Antibody recognition of a SnoaL-like domain-containing protein

Target, a SnoaL-like domain-containing protein from Hyphomonas: MVTDFGGHMTVNVSLGSYCAFWSSLVSETFCEWSLMIDSPIDVTISGDMAVAEFHTRLQGMTHENDGKSQRQHSRQMFEYARGVWRLVQEQTTIVHEEACL

Starting antibody Fv, numbered sequentially along each chain: VH: EVKLVESGGGLVQPGGSLRLSCATSGFNFSIYLMAWVRQPPGKALEWLAFINPELYGETTDYSASVKGRFTISRDNSQSILYLQMNTLRAEDSATYYCARRDEYLFGKEYWGQGTLVTVSA VL: QVLMTQTPLSLPVSLGDQASISCRSSQSLVDSYGNNYLEWYLQKPGQSPKLLIYKASFRTSGVPDRFSGSGSGTDFTLKISRVEAEDLGVYYCFQYFQTPYTFGGGTKLEIK

The two are predicted to dock like this:
């Protein structure tokens, strides 16, 4: 299967597991980092499903002392159940990479 | 320090089975996509399979040459990657490498030193 | 499957020369954002492959700046501006745009 951002979509994801995964990955890669949303968040709702699309910028200093910056496109899918919207799938694509700083 | 160590290679007859292991340490194994790659003596590298992290459902994919015969799997609690090889053929003779892929950030990648599999009668 | 063709198969050079290795794919490796899912590896004798370049043009940490990758879509080039003895070995391109992922056939960089 070919997908963007390493080609993969999450399965059975929750907000907690998503945050823990990316926090671990980023901490193992960077000694200093920041992540910010740098676009509007576009939301599409259809019944009990919603999709949010937005861009982020991850930047930081690697443990090898390289300054790195990466812009990402994130697509998050939510399911409405039991009165709440829950994250059920996420896909992130690298939009642009650059060495900076 | 990140380490990947393959084991389980050896001599096996055609039609036989072997299970390769890749013991890992020095990183959070459960969050990385892992792969197997082989190289027959004197020949080019051949990608065989990957397995996604748990967040991505541990989904897998295979090269056509091994699909249906080989199974990639992972034990996140022990930080070990496996390759189960069934119905082995002479053309499966190669050095087998495991690799940690990072397709999410800046392409950081680690390989083991390989384990030799020889399939002959 | 995506076919990866490397040329030349063997590239004899003198130390200090520039070397240029070509990799062509049977289909485009670029996504809608302009990212090329193409890597370059060096394998020295008796060693595991080592990643040099990811996303067609970005050097991994510790790779000397005499290595540069370029190209987009289906045509890619690895250049070594001043070949040193430690650069000798077999170079592979690798696509990870579409499964099954595939390597090129290799280019052996060797002394004239």
């Amino acid at each position: 299967m070919v997908t963007d951002f390493g080609g993969h979509m999450t399965v059975n994801v929750s907000l907690g597991s998503y945050c823990a995964f990316w926090s671990s990955l980023v901490s193992e890669t960077f000694c200093e980092w920041s992540l910010m949303i740098d676009s509007p968040i576009d939301v599409t709702i259809s019944g009990d499903m919603a999709v949010a699309e937005f861009h982020t910028r991850l930047q930081g200093m690697t443990h090898e002392n390289d300054g790195k910056s990466q812009r990402q496109h994130s697509r998050q899918m939510f399911e409405y159940a039991r009165g709440v919207w829950r994250l059920v799938q996420e896909q992130t694509t690298i939009v642009h990479e650059e060495a900076c700083l | 320090e990140v380490k990947l160590v393959e084991s389980g290679g050896g001599l096996v007859q055609p039609g036989g089975s072997l299970r390769l292991s890749c013991a890992t340490s020095g990183f959070n194994f459960s969050i990385y996509l892992m792969a197997w790659v082989r190289q027959p003596p004197g020949k080019a590298l051949e990608w065989l399979a990957f397995i996604n992290p748990e967040l991505y459902g541990e989904t897998t994919d295979y090269s056509a040459s091994v699909k249906g015969r080989f199974t990639i799997s992972r034990d996140n609690s022990q930080s070990i990657l496996y390759l189960q090889m069934n119905t082995l053929r002479a053309e499966d003779s190669a050095t087998y490498y495991c690799a940690r892929r990072d397709e999410y950030l800046f392409g950081k990648e680690y390989w083991g030193q390989g384990t030799l599999v020889t399939v002959s009668a | 499957q995506v076919l990866m063709t490397q040329t030349p198969l063997s590239l004899p050079v003198s130390l200090g020369d520039q070397a240029s290795i070509s990799c062509r794919s049977s289909q485009s490796l670029v996504d809608s954002y302009g990212n090329n899912y193409l890597e370059w590896y060096l394998q020295k004798p008796g060693q595991s492959p080592k990643l040099l370049i990811y996303k067609a043009s970005f050097r991994t940490s510790g790779v000397p700046d005499r290595f540069s990758g370029s190209g987009s879509g289906t045509d890619f080039t690895l250049k070594i501006s001043r070949v040193e003895a430690e650069d000798l070995g077999v170079y592979y391109c690798f696509q990870y745009f579409q499964t099954p992922y595939t390597f090129g056939g290799g280019t052996k960089l060797e002394i004239k």

Every structure and outcome here was computed, and none was measured in a laboratory.

With heavy-chain F27Y and light-chain Y33D, predicted binding was worse than that of the starting design, which remained the template. Heavy-chain position 27 only grazed target E28 with either ring. In CDR-L1, light-chain Y33 had rested against target H73, T93 and V95, whereas the short, charged aspartate reached only T93. Losing that aromatic surface was the likelier cost.

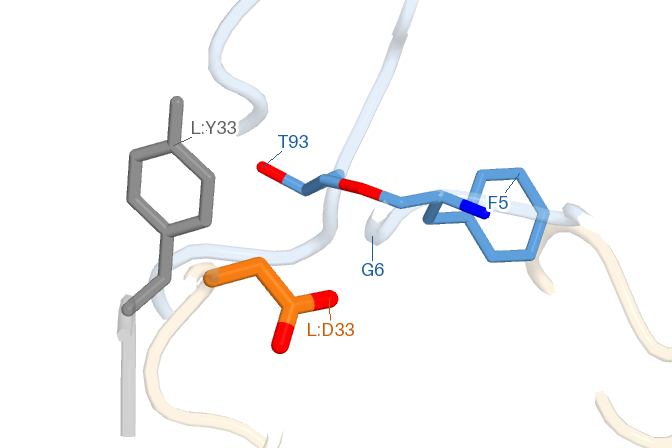
Light-chain Y33D near target F5, G6 and T93, with the old binder laid onto the new pose, the old side chain gray, the new one orange and target residues blue. In every panel, a dashed line is a polar contact in that particular model; only those that persist from model to model count as bonds in the text.

In the variant with heavy-chain I31W and light-chain Q98Y, the modelled hold on the target was far weaker. Heavy-chain I31, in CDR-H1, had fitted against F21, S24 and L25 on a target helix, while light-chain Q98 had made no consistent contact. The variant could not be placed reliably, so crowding by the bulky tryptophan was only a conjecture.

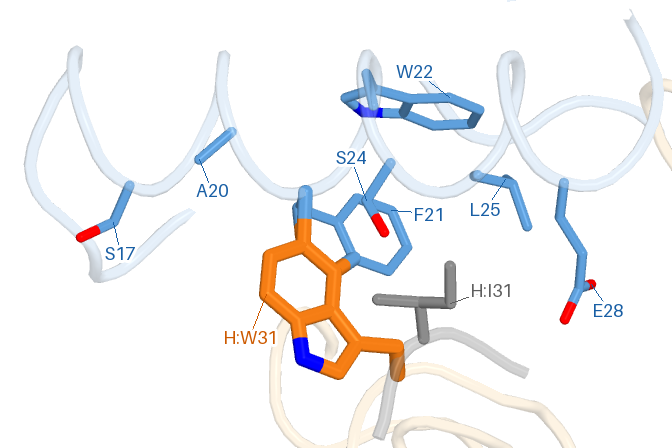
Heavy-chain I31W with target S17, A20, F21, W22, S24, L25 and E28.

After heavy-chain N52P and Y104F, predicted binding was essentially unchanged, and the template stayed. In CDR-H2, proline lost the asparagine's marginal contact with target H8. In CDR-H3, Y104 had lain among target F5, F21, W22 and L25. Phenylalanine kept W22 and the backbone hydrogen bond to Q70, but otherwise faced G7, M9, T92, T93 and I94, apparently an even exchange.

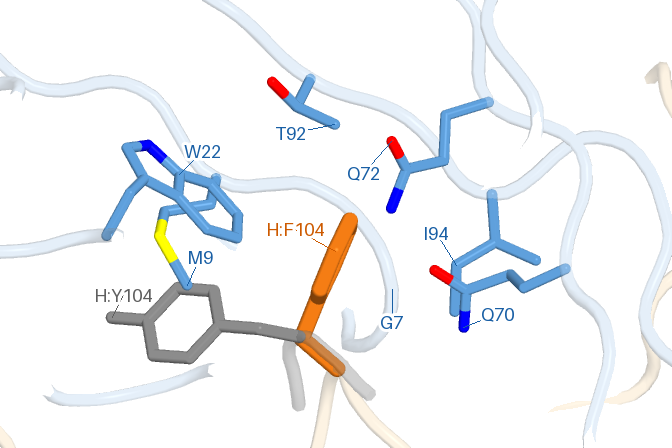
Heavy-chain Y104F with target G7, M9, W22, Q70, Q72, T92 and I94.

Heavy-chain Y104L alone was predicted to enhance affinity and became the template. Leucine gave up target F5 but retained F21, W22, L25 and the backbone bond to Q70. Its heavy-chain neighbor L105 lost its own bond to Q70 and gained target W22, V26 and L58, while heavy-chain K108 lost a salt bridge to target E64. The smaller, branched side chain probably let both leucines settle into this hydrophobic patch.

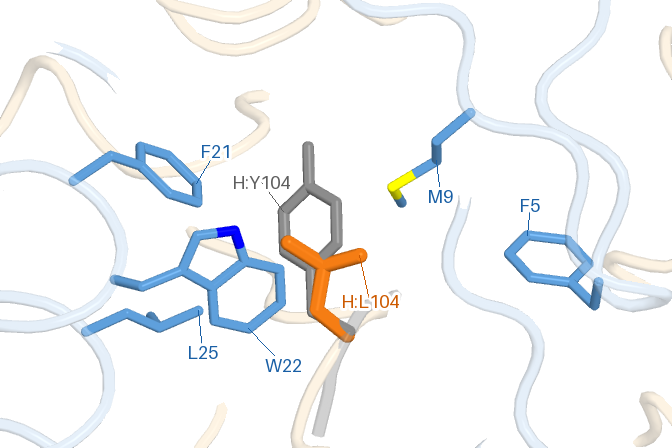
Heavy-chain Y104L with target F5, M9, F21, W22 and L25.

With heavy-chain L104Y and light-chain F97Y in place, the antibody was expected to bind more loosely than the template. Light-chain position 97 made no lasting contact either way. The restored heavy-chain tyrosine regained target F5 but lost W22 and the bond to Q70, and heavy-chain L105 left target V26. The K108 salt bridge to target E64 returned, suggesting that nonpolar fit mattered more than this charge pair.

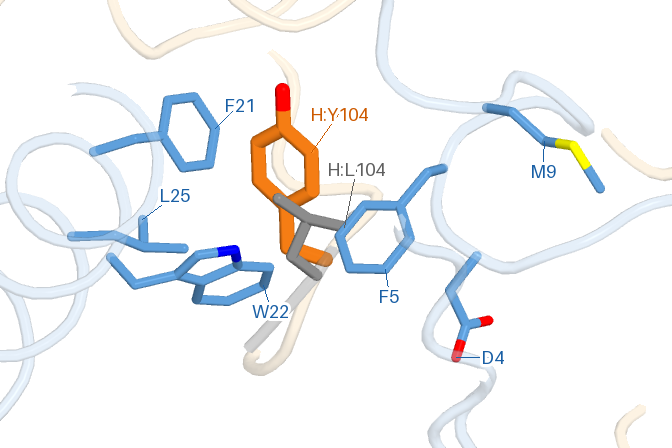
Heavy-chain L104Y with target D4, F5, M9, F21, W22 and L25.

Heavy-chain L55F with light-chain F58N was expected to strengthen binding, and both were carried forward. In CDR-H2, leucine had touched target V13, Y18 and F21; phenylalanine kept these and added T10, S17, W22 and E90. In CDR-L2, asparagine relinquished the old ring's contacts with target E97 and E98, and light-chain Y33 gained hydrogen bonds to target H73 and H96. A broader ring among the target's aromatics was a plausible benefit, although neither substitution was tested alone.

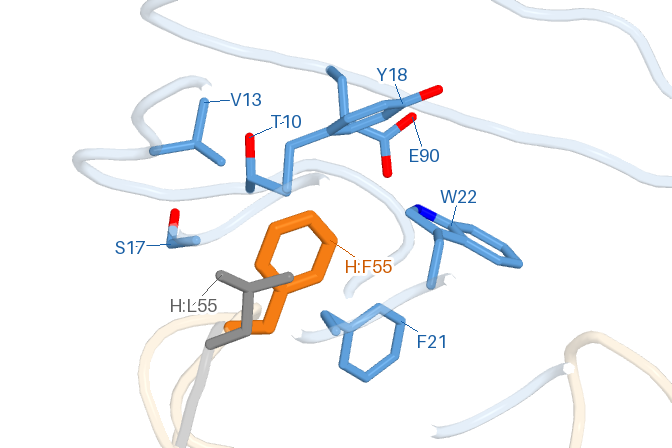
Heavy-chain L55F with target T10, V13, S17, Y18, F21, W22 and E90.

After heavy-chain F55L and Y56P, computed binding was far worse than that of the template. Leucine held only target V13 and F21. Y56 had covered target H8, M9, T10 and F21, whereas proline met F5, M9 and V11. The antibody moved on the target, and heavy-chain P53 and L105 lost hydrophobic contacts. Removing adjacent rings while constraining the backbone with proline may have unseated CDR-H2.

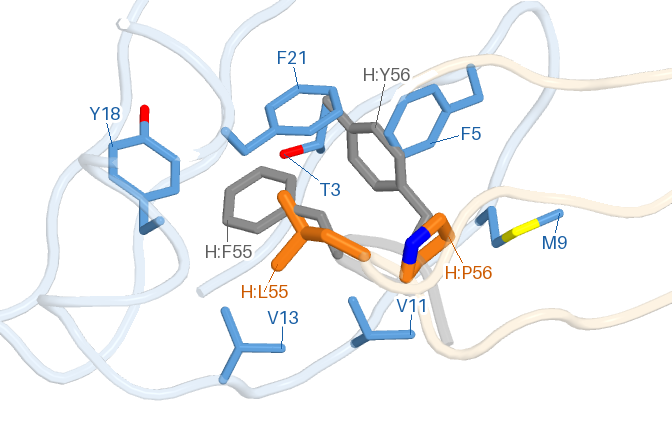
Heavy-chain F55L and Y56P with target T3, F5, M9, V11, V13, Y18 and F21.

In the heavy-chain F27N variant, the predicted hold was about the same, and the substitution was not retained. Asparagine, like phenylalanine, merely brushed target E28, while heavy-chain N28 exchanged its backbone hydrogen bond to E28 for one from its side chain. The ring at this peripheral position seemed to contribute little.

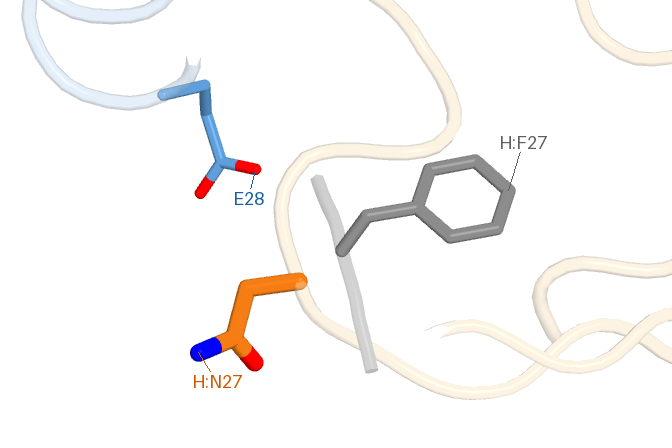
Heavy-chain F27N beside target E28.

Heavy-chain I31V with light-chain F97I left predicted binding effectively unchanged, so the template stood. Valine lost target S24 but preserved F21 and L25, and heavy-chain N28 picked up a hydrogen bond to S24. In CDR-L3, isoleucine dropped a contact that F97 made with target F5 in this template. A smaller branched residue apparently sufficed against the helix.

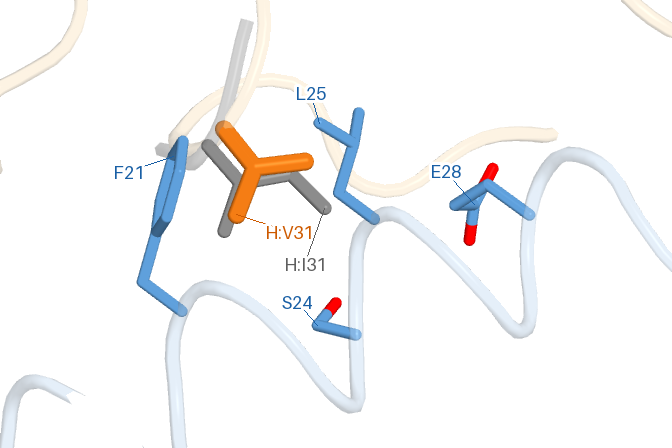
Heavy-chain I31V with target F21, S24, L25 and E28.

The variant combining heavy-chain F55L and L104Y was predicted to lower affinity. Leucine at 55 retained target V13, S17, Y18 and F21 but lost T10, W22 and E90. Tyrosine at 104 gained target F5 at the expense of F21 and the bond to Q70. This fitted a preference for a ring at 55 and leucine at 104, without separating their contributions.

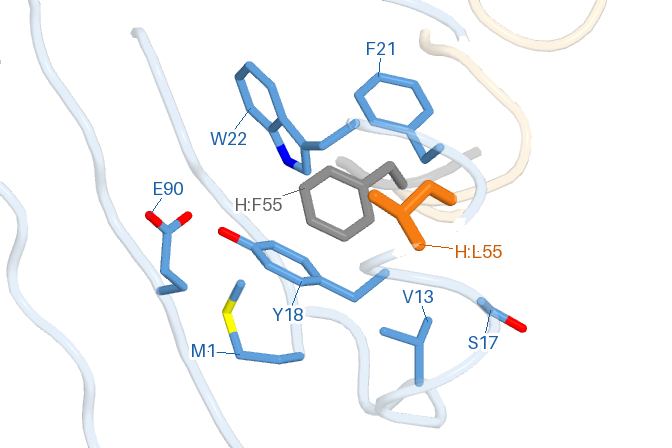
Heavy-chain F55L with target M1, V13, S17, Y18, F21, W22 and E90.

With heavy-chain N28D, the antibody was expected to bind much as before, and the template was kept. The backbone hydrogen bond to target E28 survived, as might be expected of a bond that needs no particular side chain. Aspartate brought a negative charge close to that glutamate without an evident net penalty.

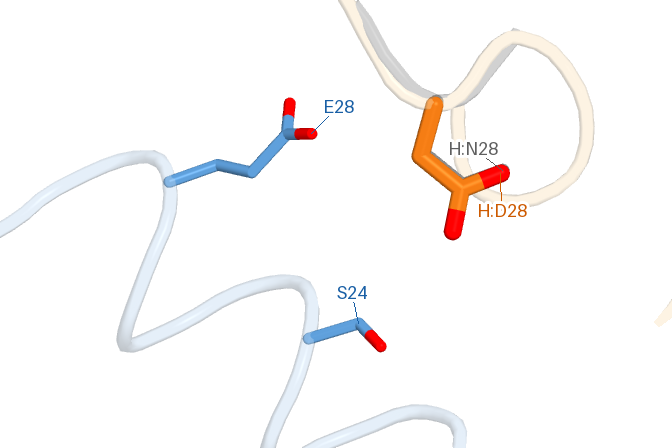
Heavy-chain N28D with target S24 and E28.

Light-chain Y54R with Y96S was expected to make binding stronger, and this variant became the template. The framework residue Y54 had only skimmed target K68, whereas arginine formed a salt bridge with target E97. Light-chain position 96, in CDR-L3, had no persistent contact before or after. Heavy-chain L104 also gained target F5, and heavy-chain F106 gained F30 and K68. Charge complementarity may have helped, but so might an indirect effect of the serine.

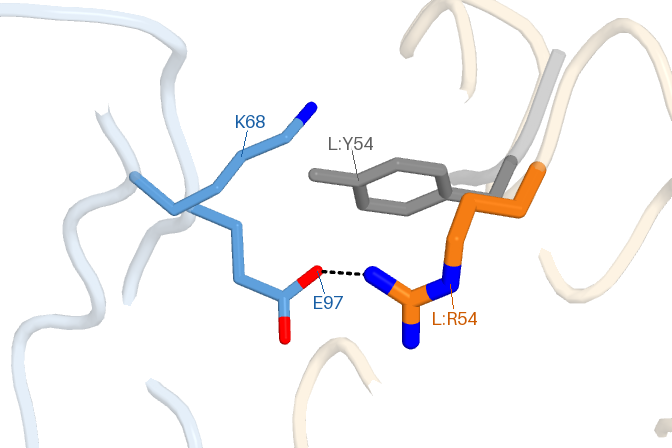
Light-chain Y54R with target K68 and E97.

After heavy-chain P53Y and G107H, modelled binding fell far below that of the template. Tyrosine touched target F21 as proline had. In CDR-H3, glycine had scarcely met target T29, while histidine lay against L25, E28 and T29 and hydrogen-bonded to T29 and the L25 backbone. Heavy-chain Y32 lost target L25, and light-chain K55 lost packing against target E97. The contacts did not explain so large a decline; replacing proline and glycine may have strained the loops.

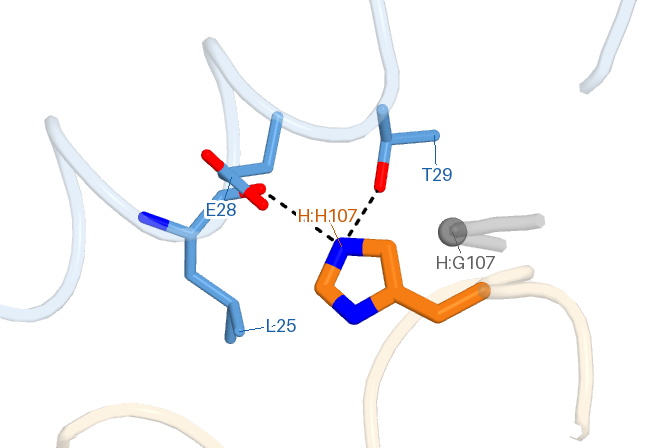
Heavy-chain G107H with target L25, E28 and T29.

In the variant with heavy-chain G107S and light-chain R54Y, the computed hold was comparable, and neither substitution was adopted. Serine added a hydrogen bond to target T29. Tyrosine replaced the salt bridge with hydrogen bonds to target K68 and E97 and packing against E97. Either the serine compensated or the arginine's charge was dispensable.

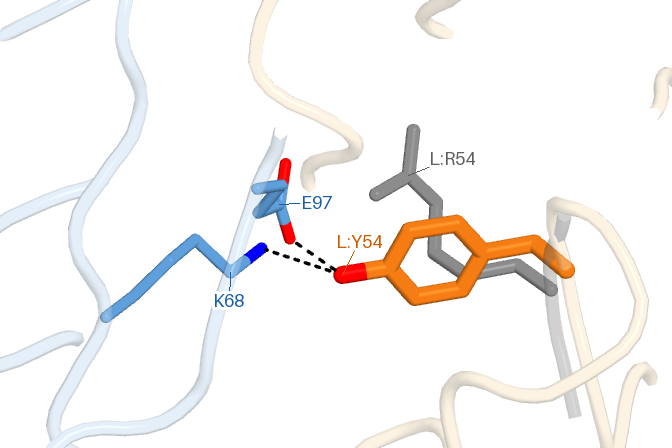
Light-chain R54Y with target K68 and E97.

Following heavy-chain F106Q and light-chain K55N, predicted binding was reduced. The CDR-H3 phenylalanine had spanned target F30, K68, S69, Q70 and E97; glutamine offered only a backbone hydrogen bond to K68 and contact with I94. In CDR-L2, asparagine lost the lysine's salt bridge to target E97 and hardly reached H96. The antibody repositioned, and light-chain R54 also parted from E97. Both the lost ring and the lost charge pairs could have contributed.

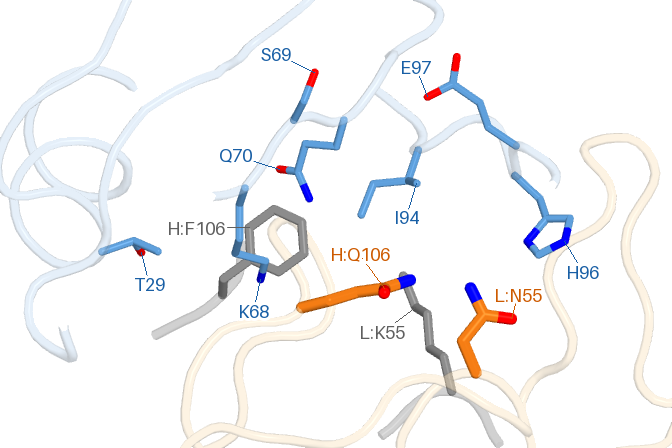
Heavy-chain F106Q and light-chain K55N with target T29, K68, S69, Q70, I94, H96 and E97.

Heavy-chain E103N with G107F was predicted to be affinity-lowering. The CDR-H3 glutamate had leaned on target H8, whereas asparagine met F5 and formed a backbone hydrogen bond with it. Phenylalanine at 107 made no more of target T29 than glycine had. The binding orientation changed, with heavy-chain L104 losing target H8 and L105 losing W22, so the pair may have displaced the loop's hydrophobic tip.

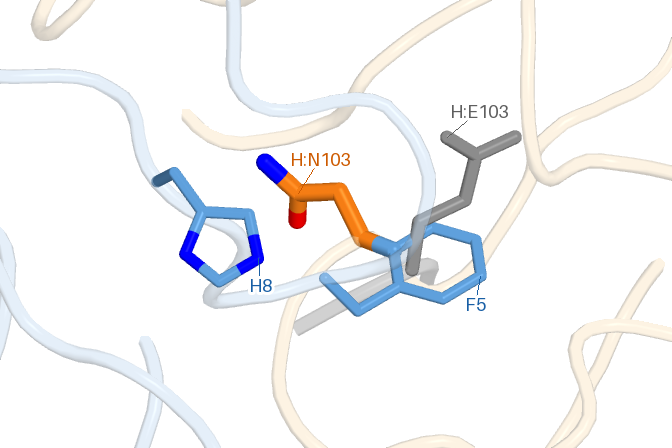
Heavy-chain E103N with target F5 and H8.

The best design overall carried heavy-chain L55F and Y104L with light-chain Y54R, F58N and Y96S. It was predicted to bind far better than the starting antibody, through a confidently modelled interface.

Its sequence was: VH: EVKLVESGGGLVQPGGSLRLSCATSGFNFSIYLMAWVRQPPGKALEWLAFINPEFYGETTDYSASVKGRFTISRDNSQSILYLQMNTLRAEDSATYYCARRDELLFGKEYWGQGTLVTVSA VL: QVLMTQTPLSLPVSLGDQASISCRSSQSLVDSYGNNYLEWYLQKPGQSPKLLIRKASNRTSGVPDRFSGSGSGTDFTLKISRVEAEDLGVYYCFQSFQTPYTFGGGTKLEIK

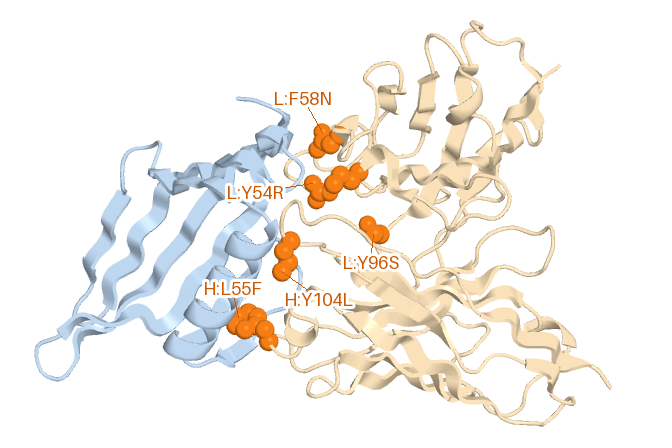
The whole final complex, with the target pale blue, the binder pale orange and side chains that differ from the start as orange spheres.

The predictions favored close nonpolar coverage of the target helix bearing F21, W22 and L25. Leucine at heavy-chain 104 had the clearest support, with its backbone bonded to target Q70 and heavy-chain L105 reaching target V26 and L58. Around this core, the better designs had aromatic heavy-chain residues: F55 by target V13, Y18 and F21, Y56 by H8 and M9, and F106 by F30 and K68 to Q70. Heavy-chain 31 suited a modest branched side chain, isoleucine or valine.

On the light chain, the predictions favored tyrosine at 33 against target T93 and V95, lysine at 55 paired with target E97, and a residue at 54 able to bond to E97. Heavy-chain 27 and 28 tolerated the polar replacements tried singly. They disfavored tyrosine at heavy-chain 104 and, on the evidence of paired substitutions only, bulky residues at heavy-chain 31, 53 and 107, proline at heavy-chain 56, and polar replacements for the rings at heavy-chain 106 and light-chain 33. Extra hydrogen bonds were no guarantee of tighter predicted binding.